# Designing a minibinder against a CobH/CbiC domain protein

The target is cobalamin biosynthesis precorrin-8X methylmutase CobH/CbiC domain-containing protein.

Target sequence: MVIERVEETLGDGTIRTSRVLHPNEIETESFRIIDTLLDLTPFPESHRPVIKRVVHTTGDPDFAGTLVFHPEAVSSGLEAIRRGRNVFTDVNMVKTGVDRKRLASFGGEVICRVASPNIRKKAEEEGKTRASTAIRASAPALSGGIVAIGNAPTALRETIRLVEEGRTRPALIVGIPVGFVGAAESKSELEKQSIPYITNRGTKGGSAVAAAIVNALLRMA

Starting binder sequence: SELEELQEKLELYEEQMREVQAEIDKYEADGGKQSMAEKLKEFYKLLEMQEAIGEKKVERAKQ

Every structure and binding effect described here is a computational prediction, not a measurement.

## A52G

Binder Ala52, in helix 2, has no steady contact with the target, so what happens when it becomes glycine? The mutation is predicted to be very damaging, leaving no reliable binding pose. Contacts do not explain this, but flexible glycine may destabilize the helix.

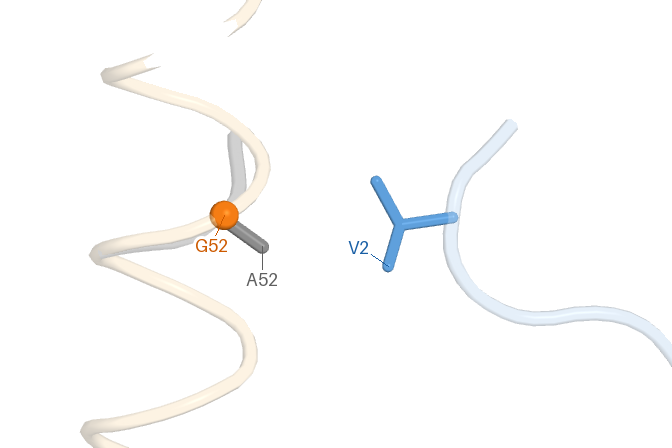
A52G on the parent's pose near target Val2, with the old side chain gray, the new residue orange and the target blue. Here and below, any dashes link polar atoms that lie close in one sampled model; only those that persist from model to model count as bonds in the text.

## E23K and K56N

Binder Glu23, in helix 1, rests against target Gly59 and the similarly charged Asp60, while binder Lys56 has no steady partner. What do lysine at 23 and asparagine at 56 do? Together they are predicted to be severely damaging. The binder cannot be placed with confidence, although the charge reversal looks complementary, and either mutation could be responsible.

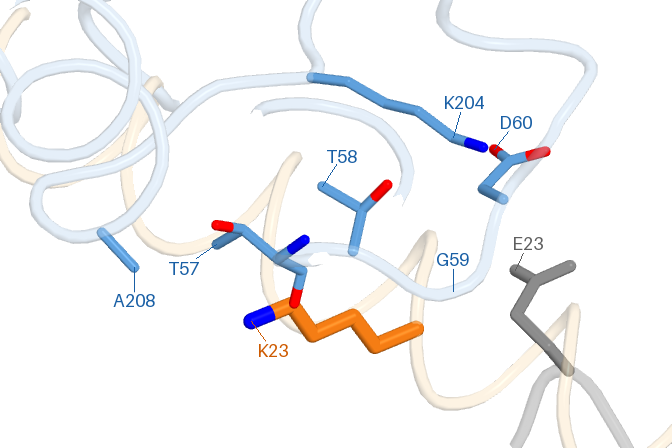
E23K on the parent's pose, near target Gly59, Asp60 and Lys204.

## E42Q and F43K

In helix 2, binder Glu42 grazes target Ile33, and binder Phe43 nestles among target Ser30, Ile33, Ile34 and His56. How do glutamine and lysine fare in their places? The predicted effect is highly damaging, and no convincing complex forms. Burying a charge beside two isoleucines is a plausible cause, though F43K is not tested alone.

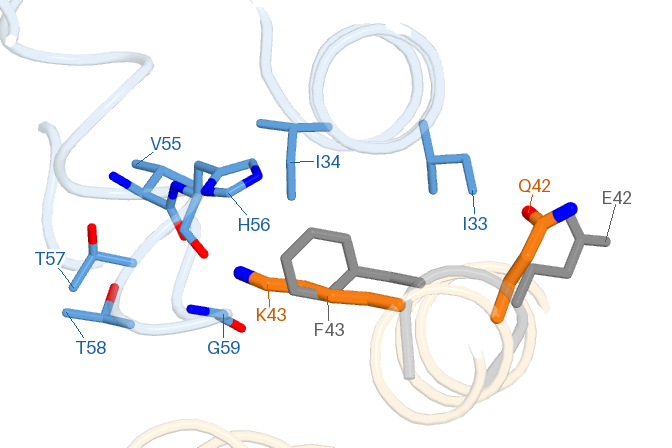
F43K and E42Q on the parent's pose, near target Ile33, Ile34 and His56.

## E23K, E42D, Q50L and I53T

Binder Glu23 meets target Gly59 and Asp60, while binder Glu42, Gln50 and Ile53 reach target Ile33 (faintly), Ile26 and Pro23, respectively. What if all four change? The combination is predicted to be very damaging. With no dependable pose, the cause cannot be traced to any one mutation.

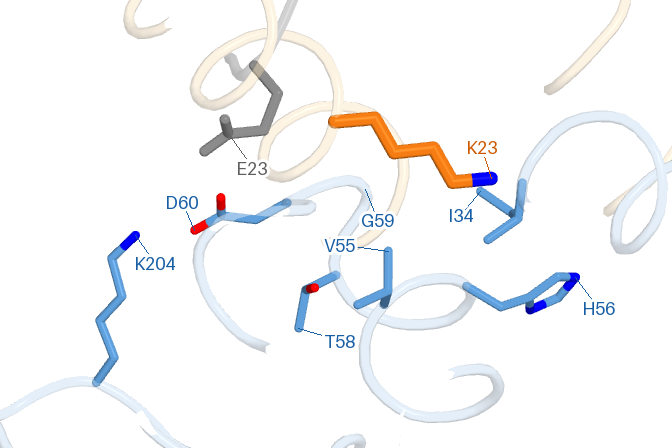
E23K on the parent's pose, near target Thr58, Gly59 and Asp60.

## F43H

How does histidine compare with binder Phe43 against target Ser30, Ile33, Ile34 and His56? In this parent, the swap is predicted to be severely damaging. The binder has no clear placement, perhaps because this interface has too little support elsewhere to accommodate a more polar ring.

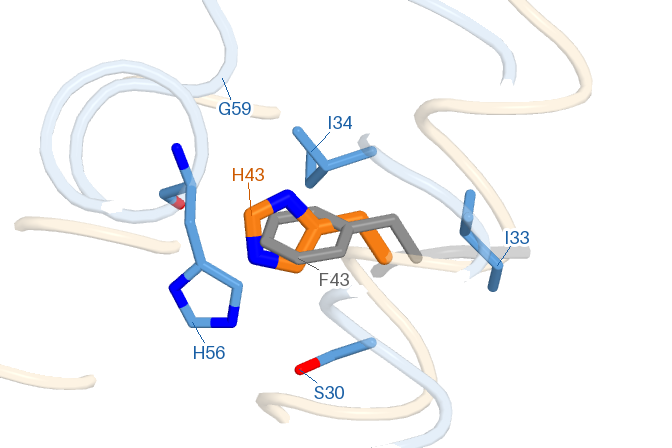
F43H on the parent's pose, among target Ser30, Ile33, Ile34 and His56.

## Y27R and F43Y

Binder Tyr27 brushes target Pro61 and Asp62, and binder Phe43 covers the patch around target Ile33. What follows from arginine at 27 and tyrosine at 43? The pair is predicted to be strongly damaging, with no trustworthy pose. The new charge or the added hydroxyl could be at fault. The starting design remains the parent.

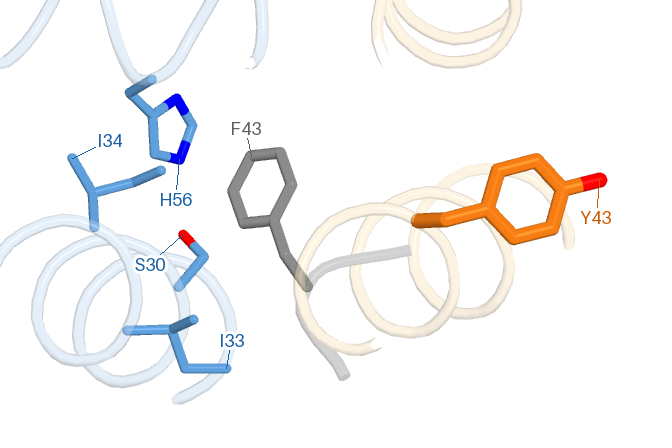
F43Y on the parent's pose, among target Ser30, Ile33, Ile34 and His56.

## E19S

Binder Glu19, in helix 1, only skims target Thr57 and Thr58. What does serine do here? This mutation is predicted to be highly advantageous, and the design becomes the parent. Ser19 forms a hydrogen bond to the backbone of target Thr58. A small hydroxyl probably fits against this loop better than a long, charged side chain.

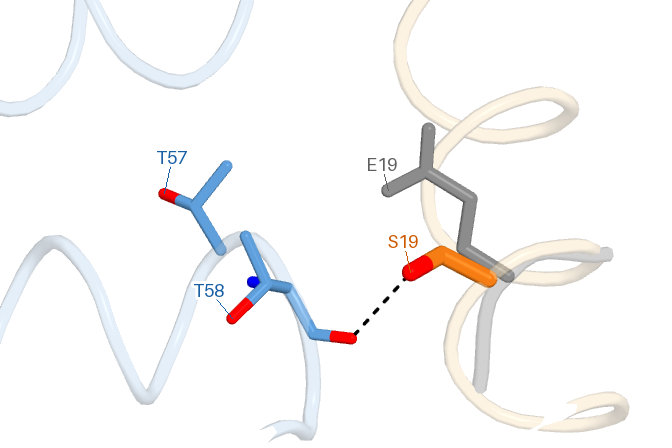
E19S beside target Thr57 and Thr58.

## E5D, S19I, E23Q and Q50K

Binder Glu5 forms a salt bridge with target Arg100, binder Ser19 and Glu23 line the target's Thr58 to Asp60 stretch, and binder Gln50 touches target Ile26. How does replacing all four play out? It is predicted to be very damaging, and the pose becomes uncertain. Isoleucine cannot make serine's hydrogen bond and the shorter aspartate may miss the arginine, but neither effect is isolated.

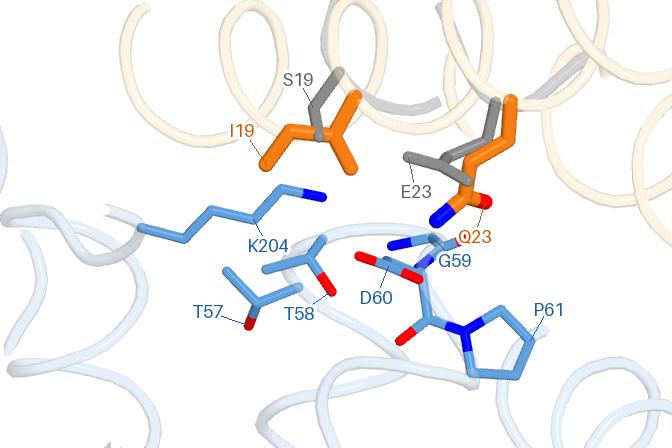
E23Q and S19I on the parent's pose, near target Thr58, Gly59 and Asp60.

## E23V and F43L

In this parent, binder Glu23 lies against target Gly59 and Asp60, and binder Phe43 against target Ser30, Ile34 and His56. What about valine and leucine? The pair is predicted to be advantageous, and both are carried forward.

Val23 keeps the loop contacts without a negative charge, whereas Leu43 retains only target Ser30. Binder Ser19 and Met49 gain packing against target Thr58 and Leu21, respectively, though binder Lys9 now sits near the positive target Arg100. Relief of repulsion at position 23 may outweigh the thinner packing at 43.

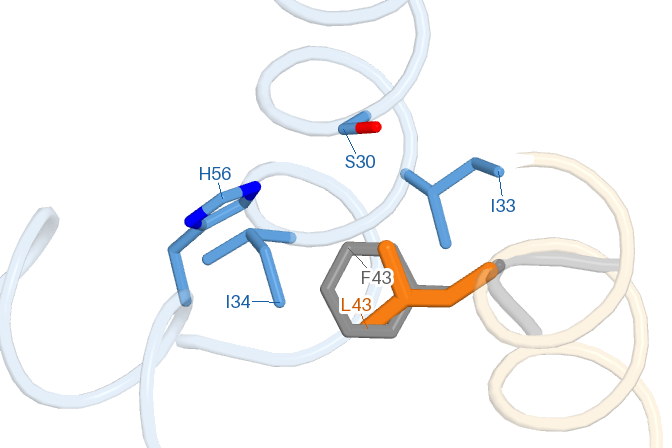
F43L among target Ser30, Ile33, Ile34 and His56.

## L40E

What happens when binder Leu40, which leans from helix 2 onto target Leu37 and Gly59, becomes glutamate? The change is predicted to be severely damaging, with no credible complex. A carboxylate probably pays heavily for shedding water at this nonpolar contact.

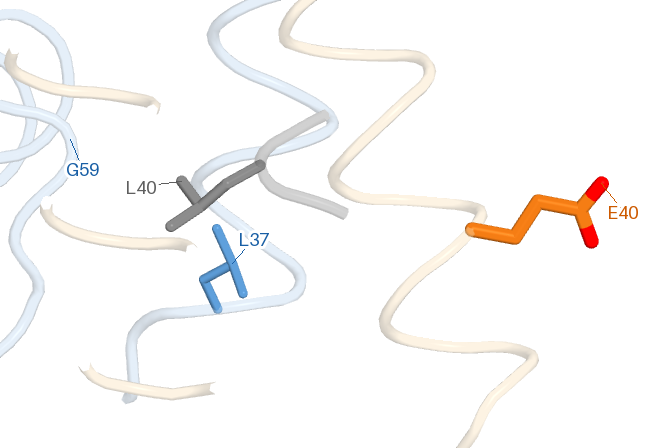
L40E on the parent's pose, beside target Leu37 and Gly59.

## E8M, M36K, L43F and E55K

Binder Glu8 hydrogen-bonds to target Thr96, binder Met36 and Leu43 touch target Leu37 and Ser30, respectively, and binder Glu55 has no steady contact. What is the net effect of these four mutations? They are predicted to be advantageous, and all pass into the new parent.

Met8 trades the hydrogen bond for packing across target Asn92, Met93 and Thr96, and Phe43 again spans target Ser30, Ile33, Ile34 and His56. Lys36 still touches target Leu37, and Lys55 has no partner. Broader nonpolar packing likely explains the gain, even though binder Leu40 loses target Gly59 and binder Met49 loses target Leu21. No single mutation can take the credit.

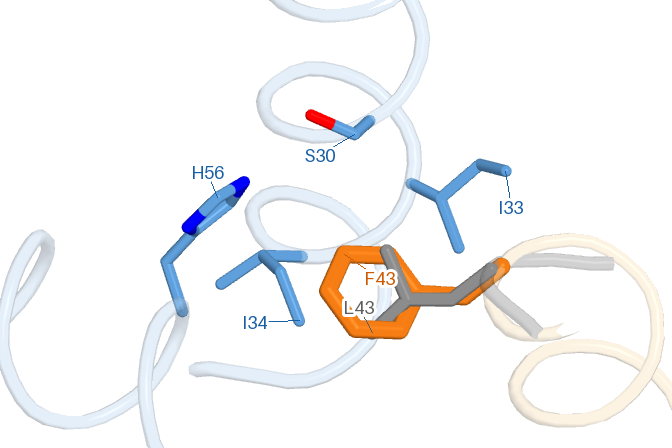
L43F among target Ser30, Ile33, Ile34 and His56.

## V23Y, K26H, K36V and L46I

Binder Val23 touches target Gly59 and Asp60, and binder Lys26 forms a salt bridge with target Asp62. Binder Lys36 meets target Leu37, while binder Leu46 sits on target Ile26, Glu29 and Ser30. How do their replacements compare? As a set, they are predicted to be strongly damaging.

Val36 and Ile46 keep the same partners, Tyr23 adds hydrogen bonds to target Asp60 and Lys204, and binder Tyr27 gains one to target Asp62. However, His26 loses the salt bridge, and packing is lost at target Ile33, Thr58 and Ala208. The bulky Tyr23 may shift the binder at a cost the new bonds cannot repay.

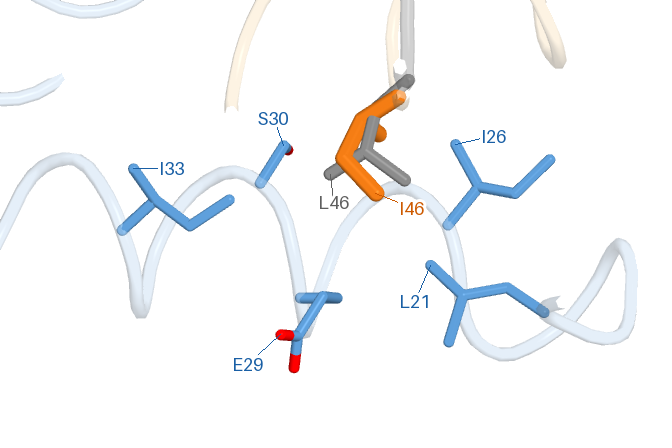
L46I near target Ile26, Glu29 and Ser30.

## K9N, V23S, L46Q and M49Q

Binder Lys9 touches target Thr96 near Arg100, binder Val23 covers target Gly59 and Asp60, and binder Leu46 and Met49 share target Ile26. What if all become neutral and polar? The predicted result is very damaging.

Ser23 hydrogen-bonds to the backbone of target Thr58 and Gly59, and Gln46 to target Ser30. Yet Gln46 leaves target Ile26, Asn9 and Gln49 make only glancing contact, and binder Met8 loses target Met93. The added polar contacts seem a poor exchange for nonpolar packing.

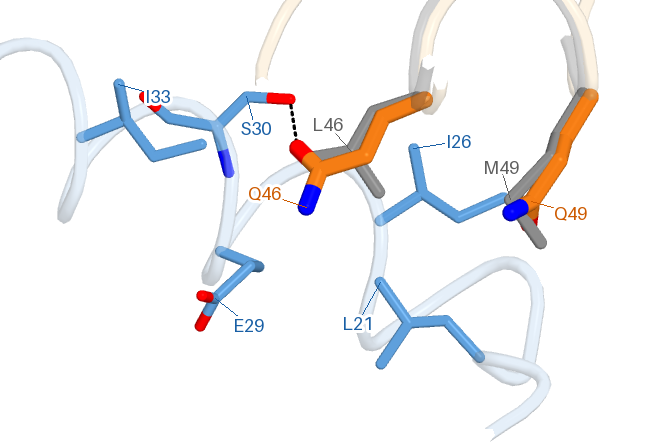
L46Q and M49Q near target Leu21, Ile26, Glu29 and Ser30.

## Y27R

Binder Tyr27, in helix 1, now just grazes target Pro61. What does arginine do on its own? It is predicted to be highly damaging, leaving the binder without a settled pose. So faint a contact does not explain this; the tyrosine may instead support the binder's own fold.

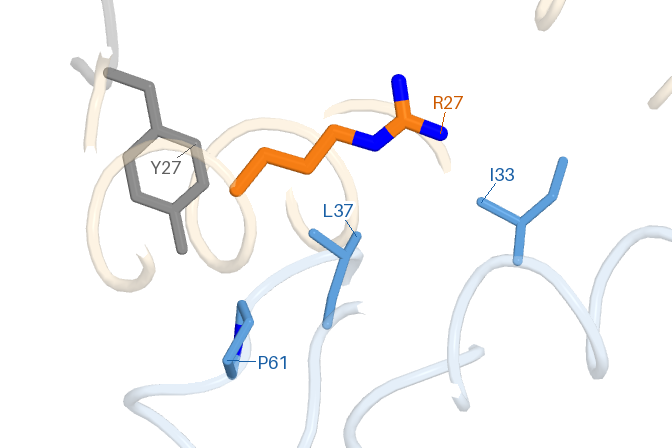
Y27R on the parent's pose, near target Ile33, Leu37 and Pro61.

## F43H in the current parent

With binder Phe43 against target Ser30, Ile33, Ile34 and His56, how does histidine fare in this background? It is predicted to be tolerated, performing about as well as the parent, which is kept.

His43 holds the packing on target Ile33, Ile34 and His56 and hydrogen-bonds to target Ser30 and the His56 backbone, while binder Gln16 loses its bond to that backbone. A better-supported interface may now allow a swap that the starting design could not absorb.

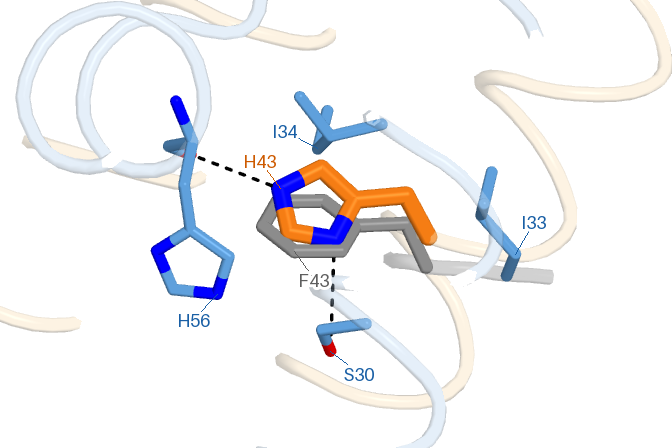
F43H among target Ser30, Ile33, Ile34 and His56.

## What this target wants

The best design carries E8M, E19S, E23V, M36K and E55K. Together they are predicted to be highly advantageous over the start, with a confidently modelled interface.

Final sequence: SELEELQMKLELYEEQMRSVQAVIDKYEADGGKQSKAEKLKEFYKLLEMQEAIGKKKVERAKQ

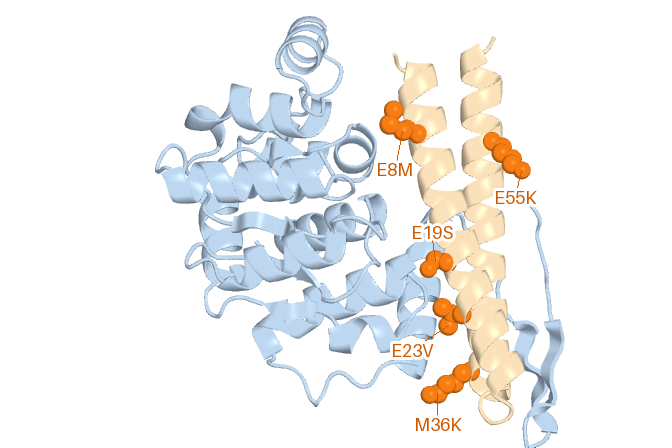
The final complex, with the target pale blue, the binder pale orange and side chains that differ from the start as orange spheres.

On binder helix 1, the predictions most clearly favor a small hydrogen-bonding residue at 19, facing the backbone of target Thr58. Combined mutations also suggest a compact nonpolar residue at 23, beside target Asp60, and methionine at 8, joining binder Leu12 on target Met93 and Thr96. Binder Glu5, Gln16 and Lys26 supply polar links to target Arg100, His56 and Asp62, respectively.

On helix 2, they favor nonpolar packing: binder Leu40 on target Leu37, binder Leu46 and Met49 around target Ile26, and binder Phe43 over target Ile33 and Ile34. Leucine or histidine can serve at 43 in some backgrounds.

The predictions argue against glutamate at 40, arginine at 27, glycine at 52 and, less directly, lysine at 43 or trading packing for extra hydrogen bonds. Even residues that scarcely meet the target can matter to predicted binding.